Mutations in a minibinder against a Hymenobacter TNase-like protein

The target is a TNase-like domain-containing protein from Hymenobacter. The site spans several helices and neighbouring strands and loops, where leucine, valine, alanine and proline side chains lie among arginines and glutamines.

Target sequence: MLTGSSAAAGSPGSGTDEPRTETGRVVRVIDGDTYDVLSGGRLLRVRLTGADAPELGQPYGRQVADSVRRLLTPRQLVALTLQGQDLYGRALATIALLPGTGKLPAVALDSLLVARGWAWAWAPRHKVPRLAAVQQQAQRQGRGLWHCSPAVPPSIWRNLSAAGKRRYASGCPR

The binder has 66 residues and meets the site with two helices.

Starting sequence: GEEGEMSEEKKEILRKLAKLMKEFDQREEQAKRQGRPFAPSEEEFQKWLAEFEKLVDELEAVLDAQ

Backbone model:
Amino acid sequence: MLTGSSAAAGSPGSGTDEPRTETGRVVRVIDGDTYDVLSGGRLLRVRLTGADAPELGQPYGRQVADSVRRLLTPRQLVALTLQGQDLYGRALATIALLPGTGKLPAVALDSLLVARGWAWAWAPRHKVPRLAAVQQQAQRQGRGLWHCSPAVPPSIWRNLSAAGKRRYASGCPR
Amino acid sequence: GEEGEMSEEKKEILRKLAKLMKEFDQREEQAKRQGRPFAPSEEEFQKWLAEFEKLVDELEAVLDAQ
């Protein structure tokens, strides 16, 4: 009888445990998977989940950041689905590009980045039908970062010593 | 026209991409709710991937023309 009327007591952890979706505009691209988004009257530093772009200091990282900047422009309308916050205060979120206002379909940004060779698919790595196959095709076609041989994922890059980073950087010719 | 940030061409391609992705998302979500893996036929998946890649290429061309 009282099913959904006074939800306050019966709605455990609603603002904390459930993903929230909000609309915003991209105002700055920091690197391939980190952006400043104006949402709800405040500026959020957002870390995209679903994709792992090369870091700015990593081979191809500046090129990806420049390309993502062209894609997102300072005012690209996006939907954010917030999933938490990291230790540096960045909002962890999935991001989808909105073609316009209203109740419109949205385009997953992680899929676009992976398809263009601007990022590796993130965890759960290689979702069975989409991101794994999209990444494989980008690899076969040598798109973006896949023109490097070898292409070292950012998670491995971050854990390399200075000597290891120099070795990897010299091994990404062309 | 005064919204030069996103051309009508980019908007249209994004709409097509969004529709294509939503079709697969809905099937994936249904399978998850039923506790079974999402397993489209190989033919279905290759057709989807070909269209997805075609639209991504069109988007890239529009962005490059800017």
């Amino acid at each position: 009888m009282l099913t959904g009327s006074s939800a306050a007591a019966g709605s455990p952890g609603s603002g904390t445990d459930e993903p929230r979706t909000e609309t915003g505009r991209v105002v700055r691209v920091i690197d391939g998977d980190t952006y400043d988004v104006l949402s709800g009257g405040r500026l959020l530093r957002v870390r995209l989940t679903g994709a792992d772009a090369p870091e700015l200091g990593q081979p191809y990282g500046r090129q990806v950041a420049d390309s993502v900047r062209r894609l997102l422009t300072p005012r690209q309308l996006v939907a954010l689905t917030l999933q938490g916050q990291d230790l540096y205060g960045r909002a962890l979120a999935t991001i989808a590009l909105l073609p316009g206002t209203g109740k419109l379909p949205a385009v997953a940004l992680d899929s676009l980045l992976v398809a263009r060779g601007w990022a590796w698919a993130w965890a759960p790595r290689h979702k069975v039908p989409r991101l794994a196959a999209v990444q494989q095709q980008a690899q076969r076609q040598g798109r973006g970062l896949w023109h490097c041989s070898p292409a070292v994922p950012p998670s491995i890059w971050r854990n390399l010593s200075a000597a290891g980073k120099r070795r990897y950087a010299s091994g990404c010719p062309r | 026209g005064e919204e030069g940030e996103m051309s009508e061409e980019k908007k249209e391609i994004l709409r097509k991409l969004a529709k294509l992705m939503k079709e697969f998302d809905q099937r994936e979500e249904q399978a998850k709710r039923q506790g079974r893996p999402f397993a489209p036929s190989e033919e279905e998946f290759q057709k989807w991937l070909a269209e997805f890649e075609k639209l991504v290429d069109e988007l890239e061309a529009v962005l490059d023309a800017q």

All structures and binding outcomes here are computer predictions, not measurements. Each trial mutates the current lead, initially the starting design, and is compared with it.

Trial 1 changes binder Met21 to Arg and Phe45 to Leu. Met21, in the first helix, rests on target Val107 and Ala108, and Phe45, in the second, on target Arg130 and Ala133. The variant ranks lower and cannot be placed reliably on the target. A charge against a nonpolar patch or the loss of an aromatic ring could each be responsible.

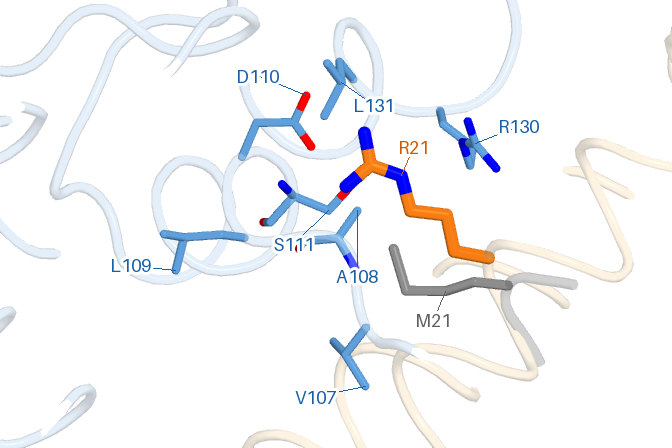
Met21 to Arg, overlaid on the earlier pose near target Val107, Ala108 and Arg130, with the old side chain gray, the new one orange and target residues blue. The close-ups each come from a single predicted structure, whose polar contacts are dashed; only those that persist from model to model count as bonds in the text.

Trial 2 changes Phe24 to Asp in the first helix, where the ring only grazes target Arg130. Predicted binding is essentially unchanged, and the mutation is not kept. Asp24 forms a salt bridge with Arg130, while target Arg116 gains one with binder Asp57 and loses its packing with binder Glu60. The new charge pairs may only offset the lost packing and the cost of shedding water.

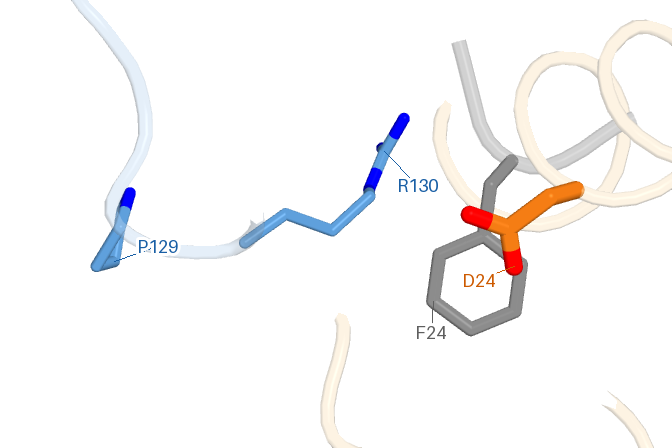
Phe24 to Asp, with target Pro129 and Arg130.

In trial 3, Ala18 to Gln alters a first-helix residue that lies against target Pro105 and Ala106. The predicted effect is negative, and no dependable binding arrangement emerges. The helix probably passes too close to this target loop to admit a longer side chain.

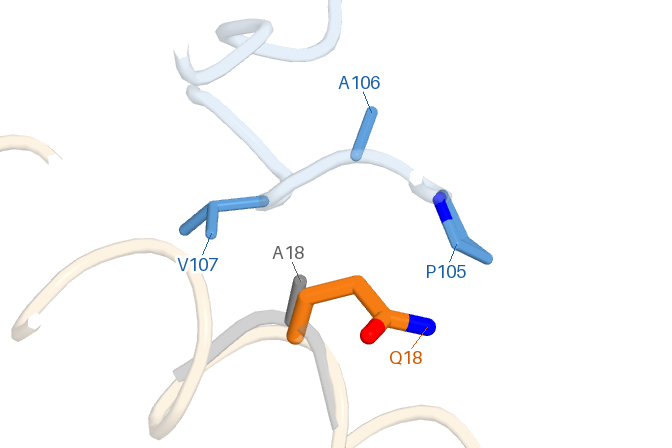
Ala18 to Gln, with target Pro105, Ala106 and Val107.

Trial 4 pairs Lys11 to Gln with Leu20 to Ala, both in the first helix. Lys11 just brushes target Pro99, and Leu20 has no consistent target contact. Predicted binding is improved, and this variant becomes the current lead. Gln11 lies against target Pro99 and Gly100 and hydrogen bonds to the Gly100 backbone, while Ala20 stays out of the interface. Binder Met6 and Glu53 lose their packing with target Pro99 and Gln137, respectively. A closer fit to the loop is a plausible cause, although the two mutations are not separated.

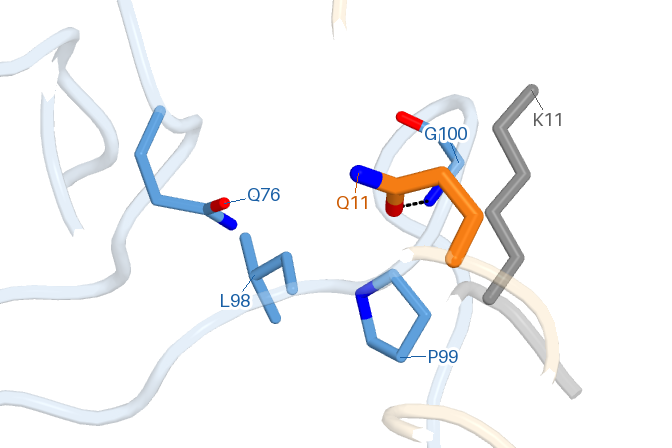
Lys11 to Gln, with target Gln76, Leu98, Pro99 and Gly100.

Trial 5 changes Leu49 to Tyr and Phe52 to Tyr in the second helix. Leu49 touches target Val134 and Gln137, and Phe52 touches target Ser111 and Ala115. The variant ranks far lower, with no trustworthy placement. The closely fitted helices may lack room for the extra bulk, or partners for the hydroxyl groups.

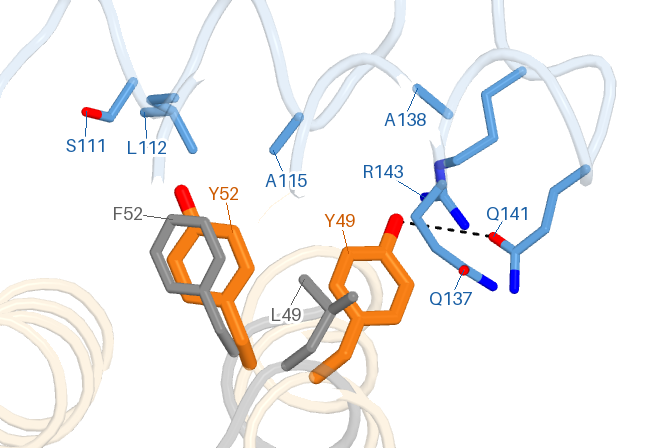
Leu49 to Tyr and Phe52 to Tyr, with target Ser111, Leu112, Ala115 and Gln137.

Trial 6 combines Arg15 to Ser with Met21 to Trp. In the first helix, Arg15 leans on target Pro99 and Met21 on target Val107 and Ala108. The predicted effect is about neutral, so the current lead stands. Ser15 still touches Pro99, and Trp21 reaches target Ser111 and Arg130, with a backbone hydrogen bond to the latter. These gains may be cancelled by the loss of binder Gln11's hydrogen bond and of binder Leu59's contact with target Leu112.

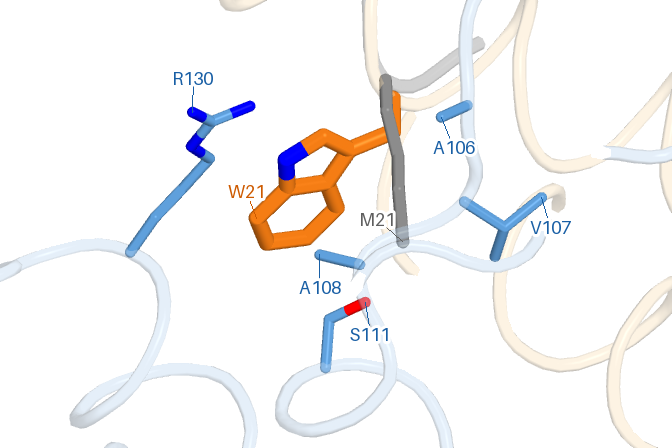
Met21 to Trp, with target Val107, Ala108, Ser111 and Arg130.

Trial 7 changes Arg15 to Lys, keeping a positive charge beside target Pro99. The variant ranks higher and is carried forward. Lys15 retains that contact, binder Gln11 shifts its hydrogen bond from target Gly100 to the Pro99 backbone, binder Met6 returns to Pro99, and binder Leu59 meets target Leu71. The slimmer side chain may let the helix settle better, although its own contact does not explain the gain.

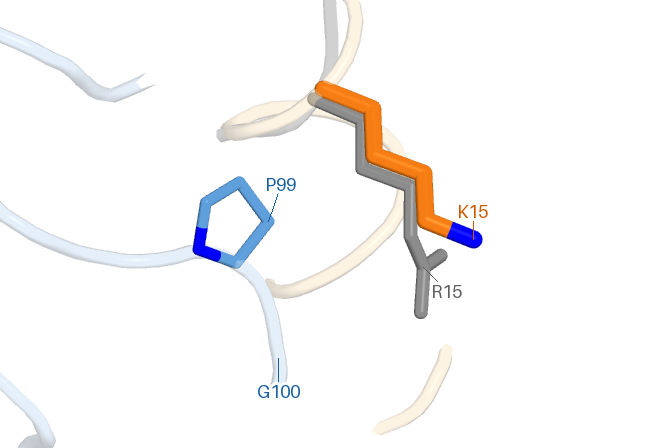
Arg15 to Lys, with target Pro99 and Gly100.

In trial 8, Lys10 to Trp replaces a first-helix residue that hydrogen bonds to target Gln76 and the backbone of target Leu71. Predicted binding is greatly reduced, and the binder's position becomes uncertain. A rigid indole probably cannot reproduce the bonds made by lysine's flexible, amine-tipped chain.

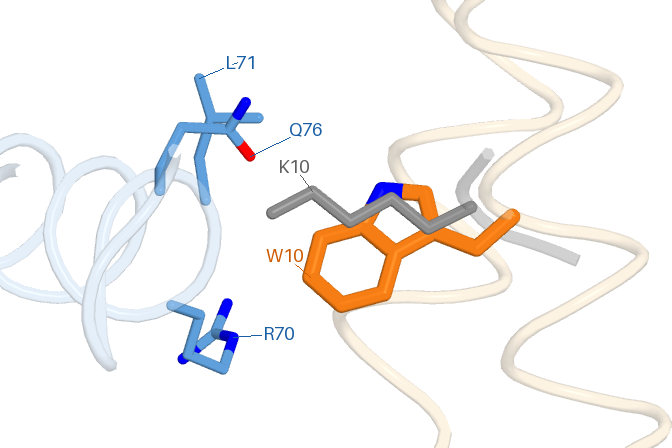
Lys10 to Trp, overlaid on the earlier pose, with target Arg70, Leu71 and Gln76.

Trial 9 changes Asp57 to Trp in the second helix, where the aspartate forms a salt bridge with target Arg143. The predicted effect is strongly negative, with no reliable complex. Loss of the charge pair is a likely cause, though the bulk of tryptophan could also contribute.

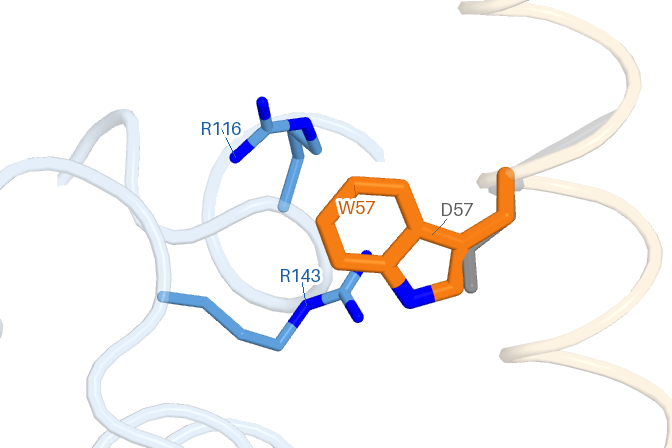
Asp57 to Trp, overlaid on the earlier pose, with target Arg116 and Arg143.

Trial 10 changes Phe24 to Leu and Leu59 to Ile. In the current lead, Phe24 rests on target Arg130, and Leu59, in the second helix, on target Leu71 and Leu112. This pair ranks much lower. Leu24 keeps its contact, but Ile59 only skims Leu71, and binder Leu14 comes off target Val107. Isoleucine, branched close to the backbone, may fit these leucines poorly, but its effect is not isolated.

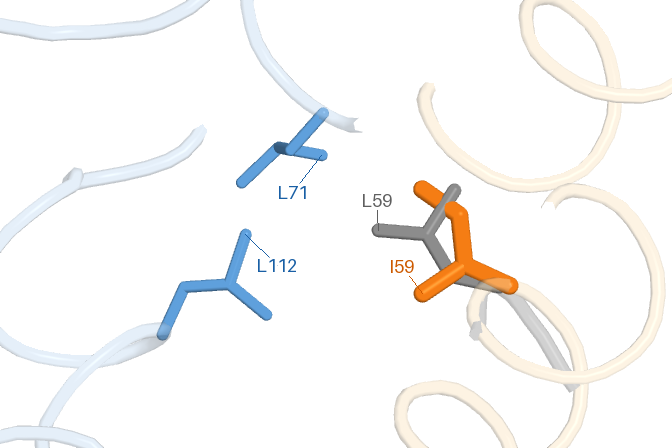
Leu59 to Ile, with target Leu71 and Leu112.

Trial 11 combines Lys10 to Met with Ala18 to Lys. Lys10 bonds to target Leu71 and Gln76, and Ala18 sits against target Pro105 and Ala106. Predicted binding is sharply reduced, and no convincing arrangement is found. Methionine cannot donate lysine's hydrogen bonds, and Lys18 may crowd the loop; the earlier single mutations make both explanations plausible.

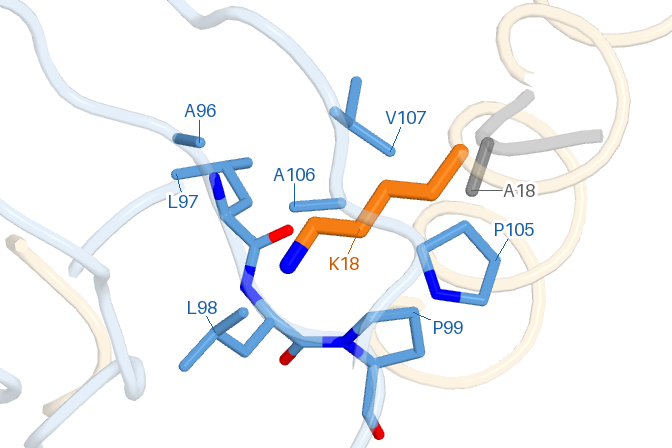
Ala18 to Lys, overlaid on the earlier pose, with target Leu97, Pro99, Pro105, Ala106 and Val107.

Trial 12 changes Ala18 to Asn, beside target Pro105 and Ala106, and Asp25 to Asn, where the first helix forms a salt bridge with target Arg130. The variant ranks far lower and has no well-defined placement. Added bulk at position 18, lost charge at position 25, or both may account for this.

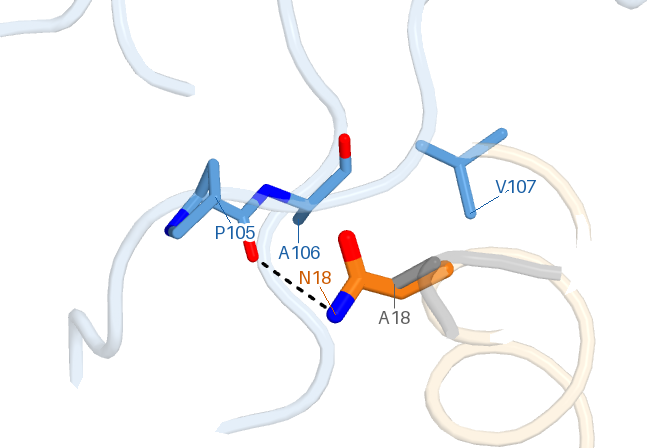
Ala18 to Asn, with target Pro105, Ala106 and Val107.

Trial 13 changes Gln11 to Lys and Glu60 to Met. Gln11 touches and hydrogen bonds to target Pro99, while Glu60, in the second helix, lies along target Arg116 and pairs with its charge. The predicted effect is negative. Lys11 still touches Pro99 and Met60 contacts target Arg116 and Trp118, but neither keeps the polar interaction. Those losses may outweigh a new salt bridge from binder Asp57 to Arg116.

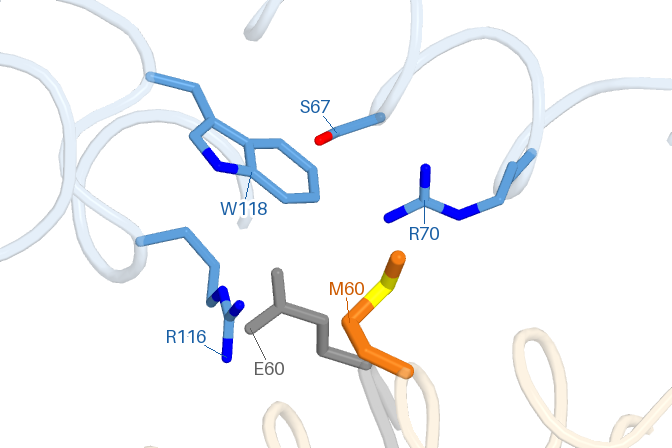
Glu60 to Met, with target Arg70, Arg116 and Trp118.

In trial 14, Met21 to Gln puts a polar side chain of similar length where methionine rests on target Val107 and Ala108. Predicted binding is improved, and Gln21 joins the current lead. It stays against Ala108 and adds a hydrogen bond to that residue's backbone. The amide probably satisfies a backbone group that methionine could only cover.

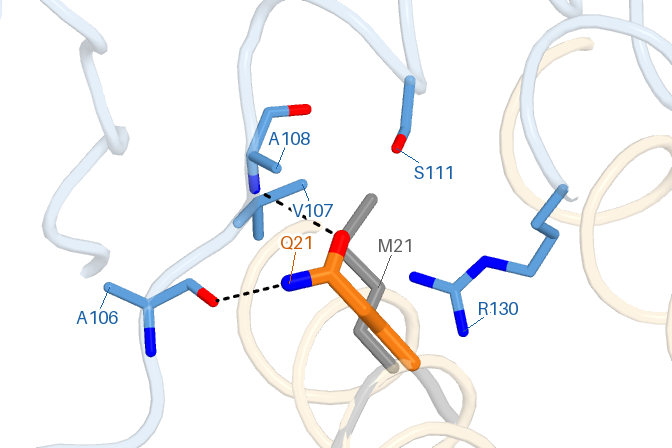
Met21 to Gln, with target Ala106, Val107, Ala108 and Ser111.

Trial 15 changes Lys10 to Tyr and Gln21 to Asn. Lys10 hydrogen bonds to target Leu71 and Gln76, and Gln21 to target Ala108. The variant ranks far lower, with an uncertain binding position. Asparagine may be too short to reach Ala108, but replacing Lys10 could be enough, given trial 8.

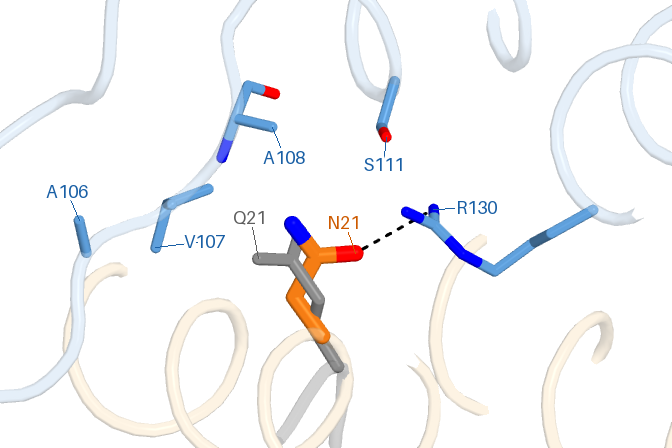
Gln21 to Asn, with target Val107, Ala108 and Ser111.

Trial 16 changes Glu3 to Asp and Leu63 to Ser. Glu3, in the binder's opening loop, forms a salt bridge with target Arg25 and touches target Gly100. Leu63, late in the second helix, lies against target Arg70 and Leu71. Predicted binding is greatly reduced. Asp3 only grazes target Arg75, Ser63 scarcely reaches its former partners, and binder Gln11 loses its hold on target Pro99. Shortening either side chain may loosen this end of the interface.

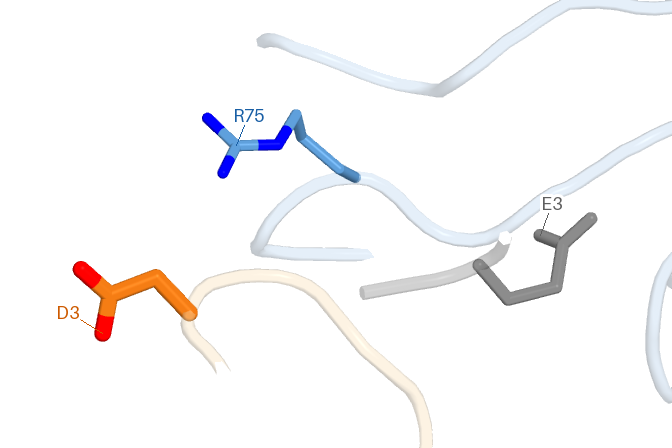
Glu3 to Asp, with the earlier binder overlaid on the new pose near target Arg75.

Trial 17 pairs Ala18 to Gly with Glu44 to Ala. Ala18 touches target Pro105 and Ala106, whereas Glu44, in the second helix, has no lasting target contact. The predicted effect is positive, and both mutations are kept. Gly18 only lightly touches target Pro105, Ala106 and Val107, Ala44 stays clear of the target, and binder Lys15 gains a contact with target Leu104. Removing the methyl group may ease the fit to the loop, consistent with the lower ranks of variants with larger residues here, but Ala44 may also contribute.

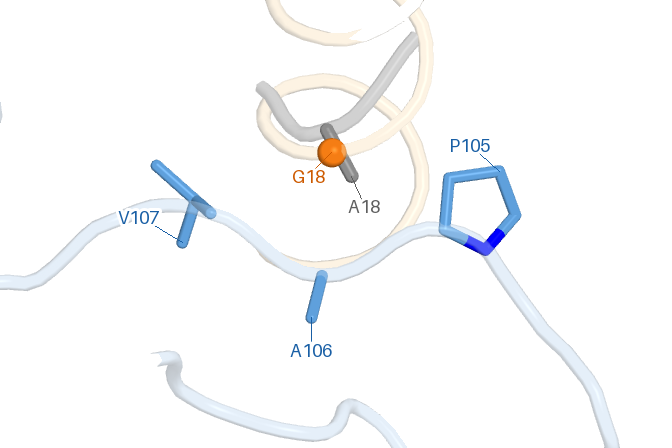
Ala18 to Gly, with target Pro105, Ala106 and Val107.

The best design is that of trial 17, which ranks far higher than the start and has a confidently predicted interface. It carries Lys11 to Gln, Arg15 to Lys, Ala18 to Gly, Leu20 to Ala, Met21 to Gln and Glu44 to Ala.

Final sequence: GEEGEMSEEKQEILKKLGKAQKEFDQREEQAKRQGRPFAPSEEAFQKWLAEFEKLVDELEAVLDAQ

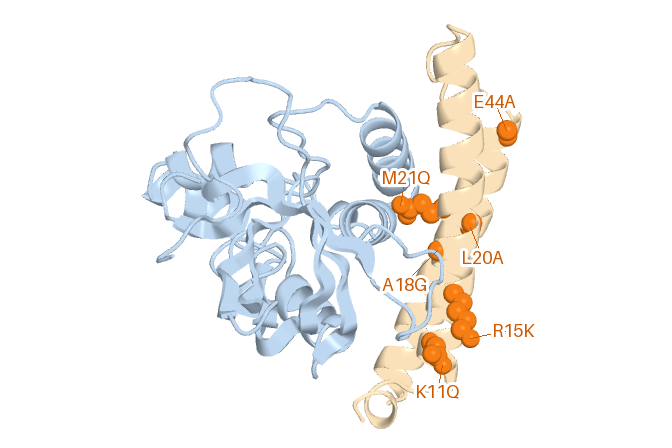
The whole final complex, with the target pale blue, the binder pale orange and side chains that differ from the start as orange spheres.

The predictions favor a first helix that follows the target loop from Pro99 to Ala108 closely and offers hydrogen bonds to the target backbone. That means Lys10 for target Leu71 and Gln76, Gln11 for target Pro99, Gln21 for target Ala108, lysine at position 15 and a very small residue at position 18. Binder Leu14 and Leu17, which are not varied, add nonpolar contacts.

On the second helix, the favored designs keep a nonpolar face of Phe45, Trp48, Leu49, Phe52, Val56, Leu59 and Leu63. Across the two helices, binder Asp25, Asp57, Glu60 and Asp64 pair with target Arg130, Arg143, Arg116 and Arg70, respectively, although only Asp57 among these is tested alone. The predictions argue against enlarging position 18, replacing Lys10 with aromatic or nonpolar residues, and removing the tested acidic side chains. With less certainty, because the mutations come in pairs, they also disfavor arginine or asparagine at 21, leucine at 45, tyrosine at 49 and 52, isoleucine at 59, and shorter side chains at 3 and 63.